# Mutating a minibinder against a nucleotidyltransferase domain

The target is a nucleotidyltransferase domain-containing protein from Chloroflexota.

Target sequence: MKRETVEGLKQELTKRYIEALSSNLVALAFFGSWARGEEKEWSDVDVLLVAEELPDDPFERRWLVQEPVLGLSERSISVLARTVEEFSEDVSPLHLDLGLDAIVFHDPRGFLAQRLKRVRELIEEAGLVREREASGFAWRWKHAPPPGRWALTWEGFTG

Starting binder: MDEEEKELIKKIKELLKKVEKKYDSVKFKFKPKDDDTVEFRFKNIKNRELNKLMEALYKIRKKR

Structure prediction before any mutation:
């Protein structure tokens, strides 16, 4: 996807999600291979959407966030939706990948940028490195903690 | 809700179960490949079939 098309997609996604969610919309970011510049011709555009409230039911949640962008692009747009509360729960593998890959393009309150900056700090504190392998990515320790005696939370790494 | 819509929603729900599990299927584990590797994988949801089913549902609902 050319640069000018990327900016146009950012603007249209933001417009459609503001129309659909109004003040409920907290943040938007690209992630995945497209955000890394590694997309193939058939690659989806992966979008992270953060909102104040979302349906608990998986179908209702998916319908809510996918409907506004149906037909927007020739590429398939896949939306991962999380509430602020859900994104703020335990640090997870999703957070680690987002910390390295995400391109934040709507974040008027700074929530997502602040969380992803914290994730990058945690990666450094824990001594984690992401490496590409034949089957995708793996995260490795620079200095292995004692087995079974480590924790990674928003407050820091212990091990 | 008519039979066509019900069947489509059923297919979407079945596919969503597969897709949601992929996002949450990787946990942090200390199970090193050579004793010091954190093993987890995050997989993006890639599902053109899901998007096609959602588009079909949109068209059905828009008719009403």
């Amino acid at each position: 996807m050319k640069r000018e098309t990327v900016e146009g997609l950012k603007q249209e996604l933001t417009k459609r999600y503001i129309e659909a969610l109004s003040s409920n919309l907290v943040a938007l970011a690209f992630f995945g291979s497209w955000a890394r510049g590694e997309e193939k011709e058939w690659s989806d555009v992966d979008v992270l959407l953060v909102a104040e409230e979302l349906p608990d039911d998986p179908f209702e949640r998916r319908w809510l966030v996918q409907e506004p962008v149906l037909g927007l692009s020739e590429r398939s747009i896949s939306v991962l939706a999380r509430t602020v509360e859900e994104f703020s729960e335990d640090v997870s593998p999703l957070h680690l990948d987002l910390g390295l890959d995400a391109i934040v393009f709507h974040d008027p309150r700074g929530f997502l940028a602040q969380r992803l900056k914290r994730v990058r700090e945690l990666i450094e504190e824990a001594g984690l490195v992401r490496e590409r392998e034949a089957s995708g990515f793996a995260w490795r320790w620079k200095h292995a903690p004692p087995p079974g005696r480590w924790a990674l939370t928003w407050e820091g790494f212990t091990g | 809700m008519d039979e066509e819509e019900k069947e489509l929603i059923k297919k979407i729900k079945e596919l969503l179960k597969k897709v949601e599990k992929k996002y949450d299927s990787v946990k942090f584990k200390f199970k090193p490949k050579d004793d010091d590797t954190v093993e987890f994988r995050f997989k993006n949801i890639k599902n053109r079939e899901l998007n096609k089913l959602m588009e079909a549902l949109y068209k059905i609902r828009k008719k009403r």

Every structure and every effect on binding described here comes from computation, not experiment.

## Trial 1

The binder bearing L to H at position 16, D to E at 35 and R to Y at 41 is predicted to underperform the starting design, which remains the incumbent. No reliable complex emerges. Originally, L16 rests against the target's F59 and R62, and R41 hydrogen-bonds to its S135. Polar histidine may suit the F59 patch poorly, but the mutations cannot be separated.

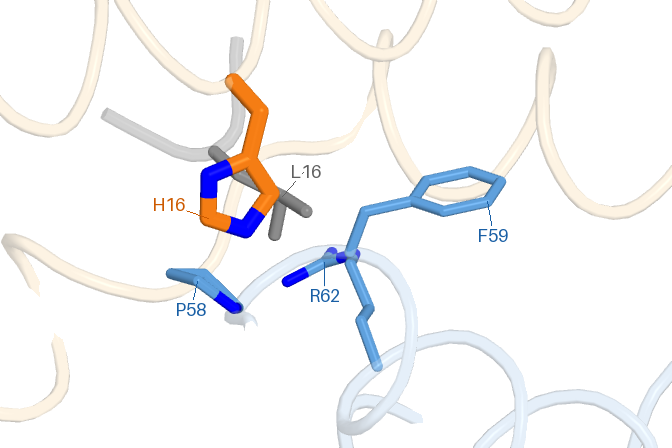
L to H at 16 near the target's P58, F59 and R62, with old side chains gray, new ones orange and target residues blue. Only one of the repeated predictions is pictured each time, with dashes for its possible hydrogen bonds; the description keeps to bonds found in a majority of the models.

## Trial 2

For F to G at position 30 and K to P at 33, the prediction is no real change in affinity, so neither is kept. The binder gives up an aromatic ring lying against the target's W141, P147 and W150. In exchange, G30 makes a backbone hydrogen bond to W150 and P33 meets the target's W141 and P145, which may offset the loss.

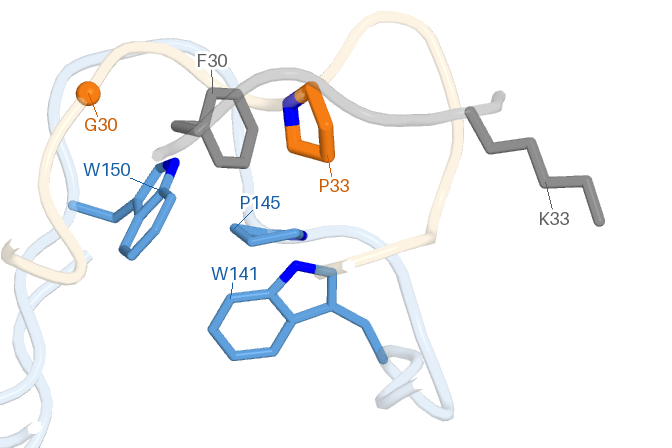
F to G at 30 and K to P at 33 beside the target's W141, P145 and W150.

## Trial 3

A variant with R to Y at position 41, N to Y at 47 and M to F at 54 is set against the incumbent, and its predicted binding is inferior. Its placement is uncertain. The binder's flexible M54 fits among the target's R62, W63 and Q66, where a rigid ring might not. Tyrosine at 41, shared with trial 1, is another suspect.

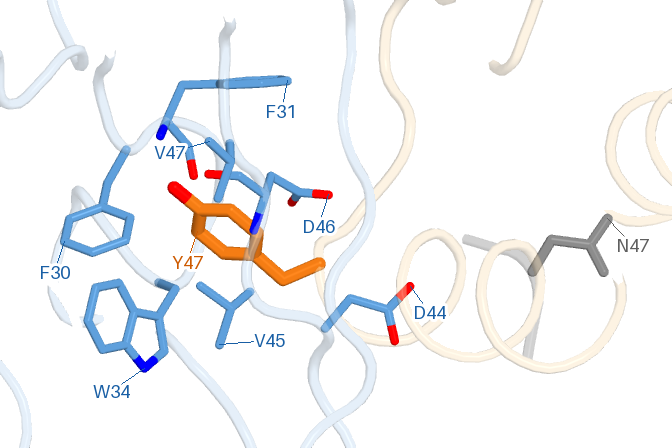
N to Y at 47, overlaid on the earlier pose near the target's F31, D44 and D46.

## Trial 4

Within the binder, changing Y to H at position 23, L to F at 50 and E to K at 55 decreases predicted affinity. The incumbent's Y23 touches the target's L80, its L50 touches R62, and its E55 only grazes L70. Without a dependable model of the variant, these contacts cannot identify the cause.

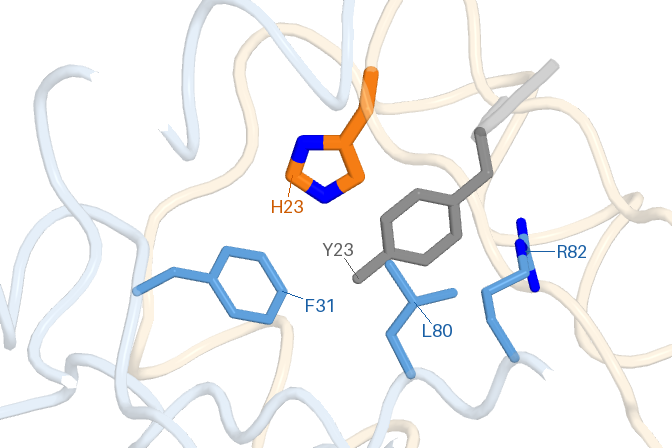
Y to H at 23, overlaid on the earlier pose near the target's F31, L80 and R82.

## Trial 5

With I to N at position 9, R to S at 48 and R to Q at 61, predicted binding is diminished. The complex is again unresolved, but all the original residues have partners on the target: I9 meets F59, R48 hydrogen-bonds to the W42 backbone, and R61 lies against W63. Shorter or more polar replacements plausibly forfeit these contacts.

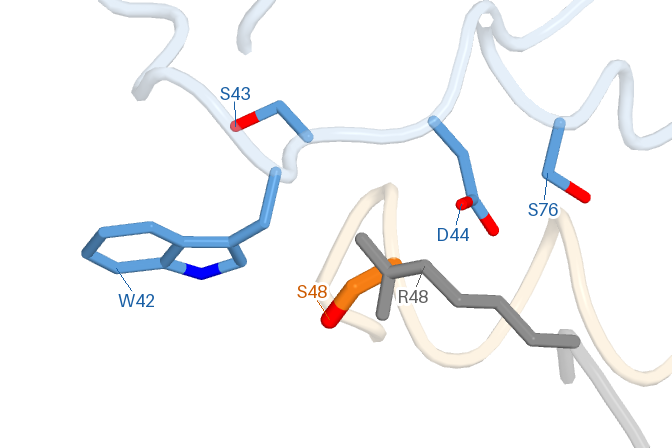
R to S at 48, overlaid on the earlier pose near the target's W42, S43 and D44.

## Trial 6

In this model, V to I at position 19, I to F at 45 and N to T at 51 leave the binder no better or worse at binding, and the incumbent stays. Threonine drops N51's hydrogen bonds to the target's Q66, S76 and I77, while I19 and F45 contribute little. Those bonds may be dispensable, or a new salt bridge from the binder's E39 to the target's R140 may compensate.

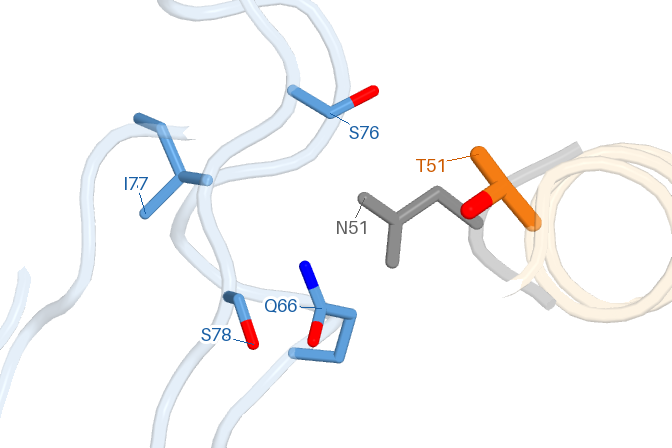
N to T at 51 beside the target's Q66, S76 and I77.

## Trial 7

The binder bearing K to R at position 13, F to W at 40 and M to L at 54 is predicted to outperform the incumbent and replaces it. R13 keeps contact with the target's F59 and adds a salt bridge to its D57, a plausible source of the gain. W40 offers a broader ring to the target's P93, and L54 stays against its W63 and Q66. The binder's E39 now sits near the target's E133, pairing like charges.

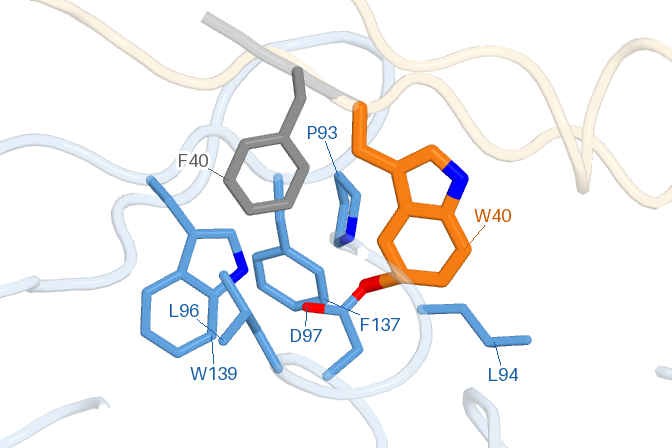
F to W at 40 beside the target's P93, L94 and W139.

## Trial 8

For K to Q at position 18, K to R at 43 and Y to K at 58, the prediction is a gain of affinity, and all are carried forward. Neither Q18 nor R43 holds a steady contact, which points toward position 58. Lysine's hydrocarbon stem preserves the tyrosine's contacts with the target's W63, E67 and L70, while the new residue adds a salt bridge to E67 and a hydrogen bond to its backbone.

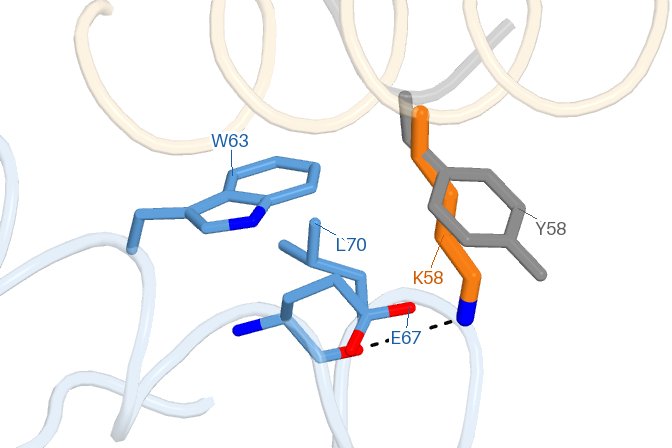
Y to K at 58 beside the target's W63, E67 and L70.

## Trial 9

The variant with E to K at position 39 is set against the incumbent, and its predicted binding is superior, so it takes over. This mutation stands alone and earns the credit. Where glutamate had no steady partner, lysine forms a salt bridge with the target's E133 and touches its A138, probably turning repulsion into attraction. The binder also shifts, bringing its F30 against the target's L128 and W150.

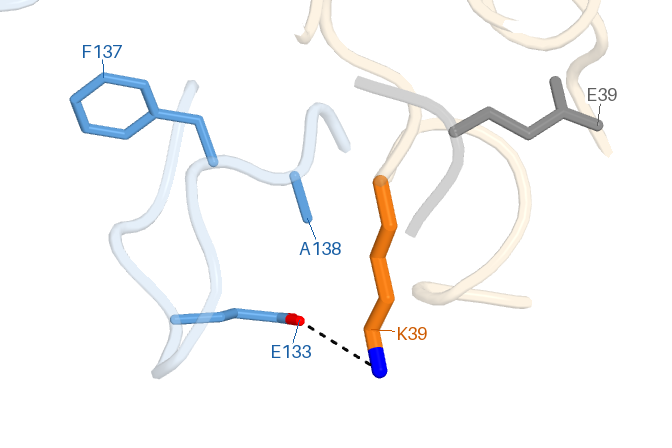
E to K at 39 beside the target's E133, F137 and A138.

## Trial 10

Within the binder, changing L to I at position 16, V to E at 19 and V to N at 38 increases predicted affinity, giving a new incumbent. I16 retains the target's P58, F59 and R62 as neighbors, and E19 turns a glancing contact with R62 into a salt bridge. N38 loses valine's backbone hydrogen bond to the target's W139, but the binder shifts and its W40 takes up that bond, also reaching R140 and W141. Either the new charge pair or the rearrangement could be responsible.

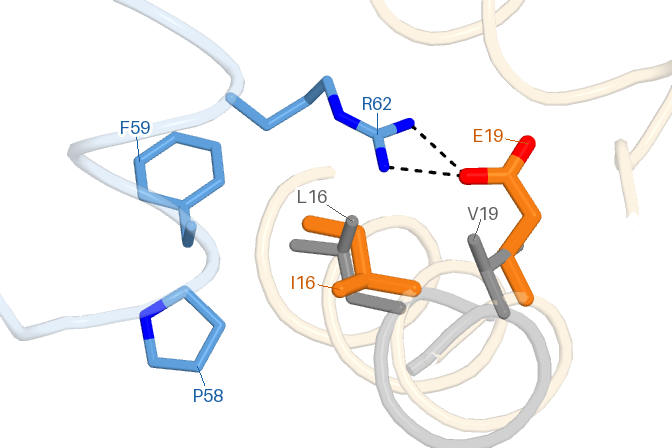
L to I at 16 and V to E at 19 beside the target's P58, F59 and R62.

## Trial 11

With D to R at position 24 and K to N at 27, predicted binding is enhanced, and both are kept. Neither new residue steadily touches the target, so their own contacts do not explain the result. The effect may be indirect: the binder's R43 now pairs with the target's E133 and hydrogen-bonds to its F137 backbone.

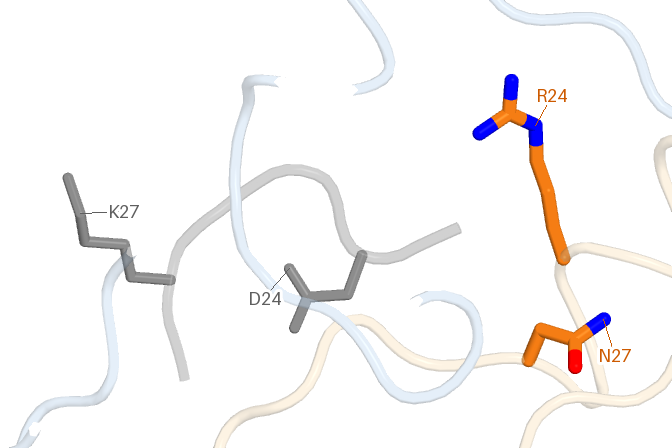
D to R at 24 and K to N at 27, with no target residue close enough to draw.

## Trial 12

In this model, T to P at position 37 and F to Y at 42 leave the binder far worse at binding, and both are dropped. Y42 leaves the target's P93, keeps L94 and reaches F31 and D97. The binder also loses the salt bridge K39 had come to make with the target's E131, and W40's backbone bond to W139. Either the added hydroxyl or proline's constrained backbone could be dislodging this loop.

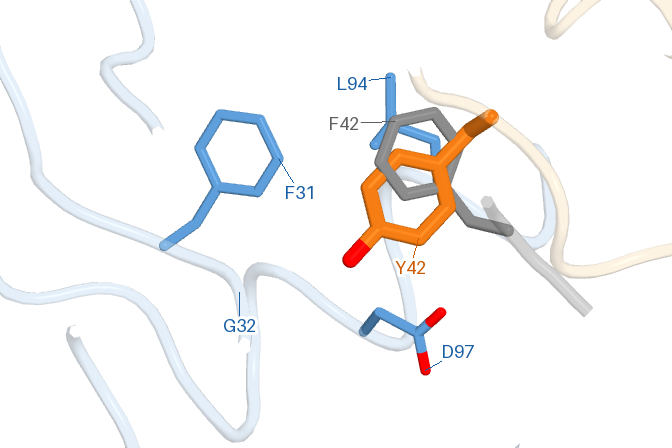
F to Y at 42 beside the target's F31, L94 and D97.

## Trial 13

The binder bearing I to Y at position 12 and K to Y at 58 is predicted to underperform the incumbent by a wide margin. Restoring tyrosine at 58 removes the salt bridge and hydrogen bond to the target's E67. Meanwhile, bulky Y12 reaches the target's R62 and seems to crowd out its own neighbors: I16 loses F59 and R62, and E19 loses its salt bridge.

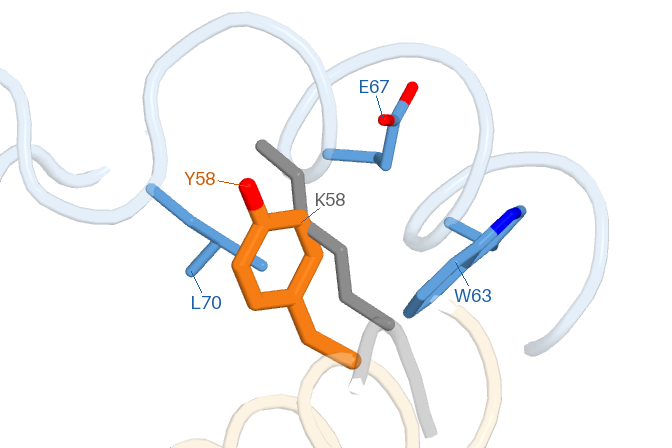
K to Y at 58 beside the target's W63, E67 and L70.

## Trial 14

For F to N at position 30 and K to V at 33, the prediction is a loss of affinity, so the incumbent holds. The binder's F30 nestles among the target's S92, P93, W150 and L152, whereas N30 only brushes G148 and W150. Position 33 makes no steady contact either way. Losing the ring probably matters here, although glycine was tolerated in trial 2, in an earlier pose and with P33 possibly compensating.

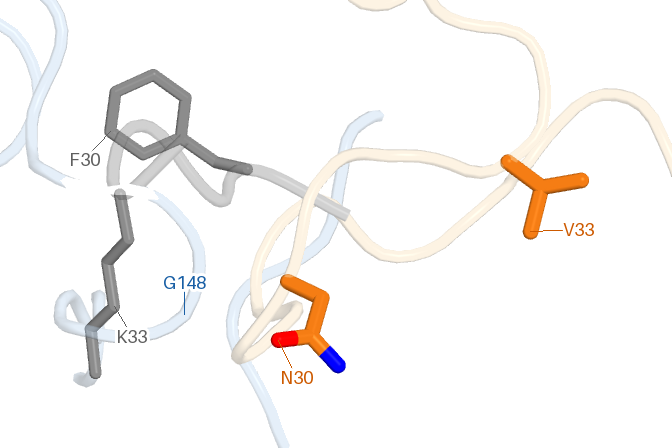
F to N at 30 and K to V at 33, with the target's G148.

## Trial 15

A variant with R to K at position 13, R to L at 41 and F to Y at 42 is set against the incumbent, and its predicted binding is far inferior. The binder docks differently. K13 loses the salt bridge to the target's D57, L41 cannot replace arginine's bridge to E133, and Y42 has no steady partner. The lost charge pairs are likely contributors, though tyrosine at 42 also featured in trial 12.

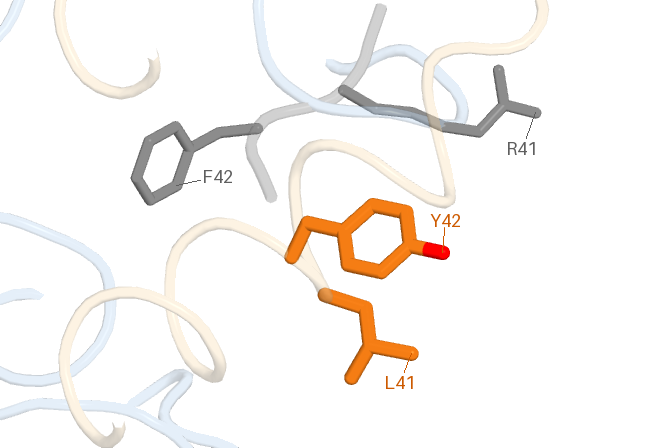
R to L at 41 and F to Y at 42, with no target residue close enough to draw.

## Trial 16

Within the binder, changing R to K at position 13, L to V at 57 and R to N at 61 sharply decreases predicted affinity. Lysine again misses the target's D57, suggesting that arginine's reach and shape matter beyond its charge. V57 no longer extends to the target's F59, and N61 only skims W63. Each shorter side chain gives up a contact, and none is kept.

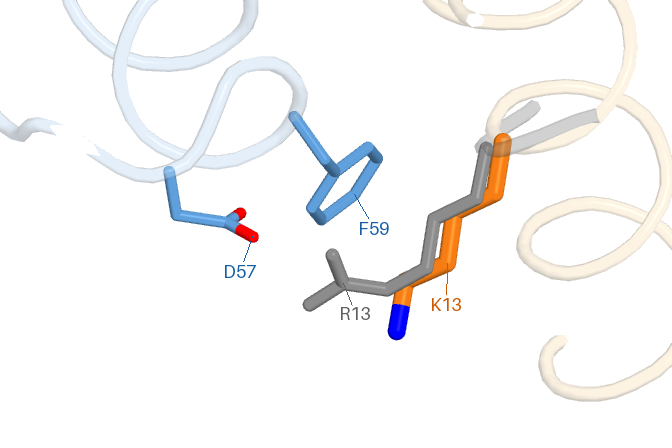
R to K at 13 beside the target's D57 and F59.

## Trial 17

With D to Y at position 36, N to H at 44 and N to T at 51, predicted binding is preserved, and the incumbent stays. Y36 finds the target's P145, and H44 adds its S78 and L80 while keeping F31 and a hydrogen bond to D46. T51 surrenders the hydrogen bonds to the target's Q66 and S76. Gains and losses may cancel, or these contacts may matter little.

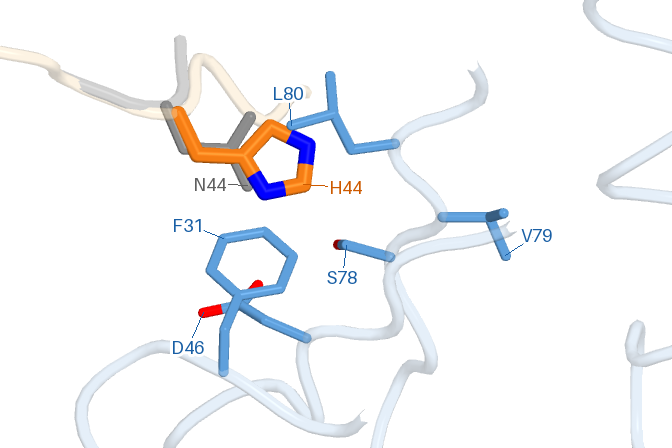
N to H at 44 beside the target's F31, D46, S78 and L80.

## Trial 18

In this model, I to W at position 9, P to L at 32 and N to W at 51 leave the binder much worse at binding. No trustworthy arrangement is found. In the incumbent, I9 meets the target's F59, P32 meets W150, and N51 fits beside Q66, L70 and S76. Tryptophan may be too large at either site, and losing proline may loosen the loop.

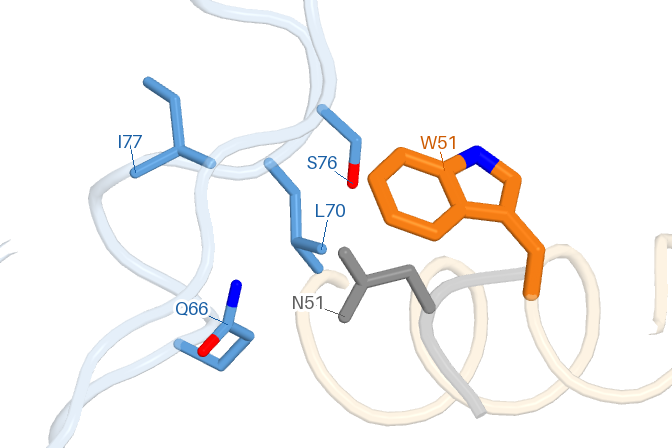
N to W at 51, overlaid on the earlier pose near the target's Q66, L70 and S76.

## What the target wants from a binder

The best design overall is the one from trial 11, which accumulates the mutations of trials 7 through 11. Its interface is modelled with confidence, and it is predicted to bind far better than the start.

Final binder: MDEEEKELIKKIRELIKQEEKKYRSVNFKFKPKDDDTNKWRFRNIKNRELNKLLEALKKIRKKR

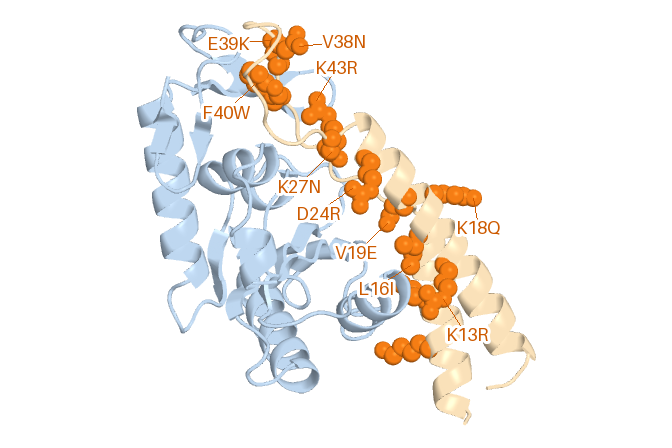
The final complex, with the target pale blue, the binder pale orange and side chains that differ from the start as orange spheres.

Along the binder's helices, the predictions favor aliphatic side chains against the target's F59 and W63: isoleucine at 9, 12 and 16, and leucine at 54 and 57, with R61 also lying on W63. Complementary charges border this patch, with the binder's R13 facing the target's D57, E19 facing R62 and K58 facing E67.

In the binder's loop, they favor aromatic rings at 30, 40 and 42 around the target's P93, with W40 also making a backbone bond to W139. Positive residues at 39, 41 and 43 suit the target's E131 and E133. Position 51 appears more forgiving, accepting threonine as well as asparagine.

The predictions argue against an acid at 39, lysine at 13, uncharged residues at 41, tyrosine at 42 or 58, and large rings at 9, 12, 51 or 54. Only the mutation at 39 was tested alone, so the other preferences are inferred from mutations made in groups.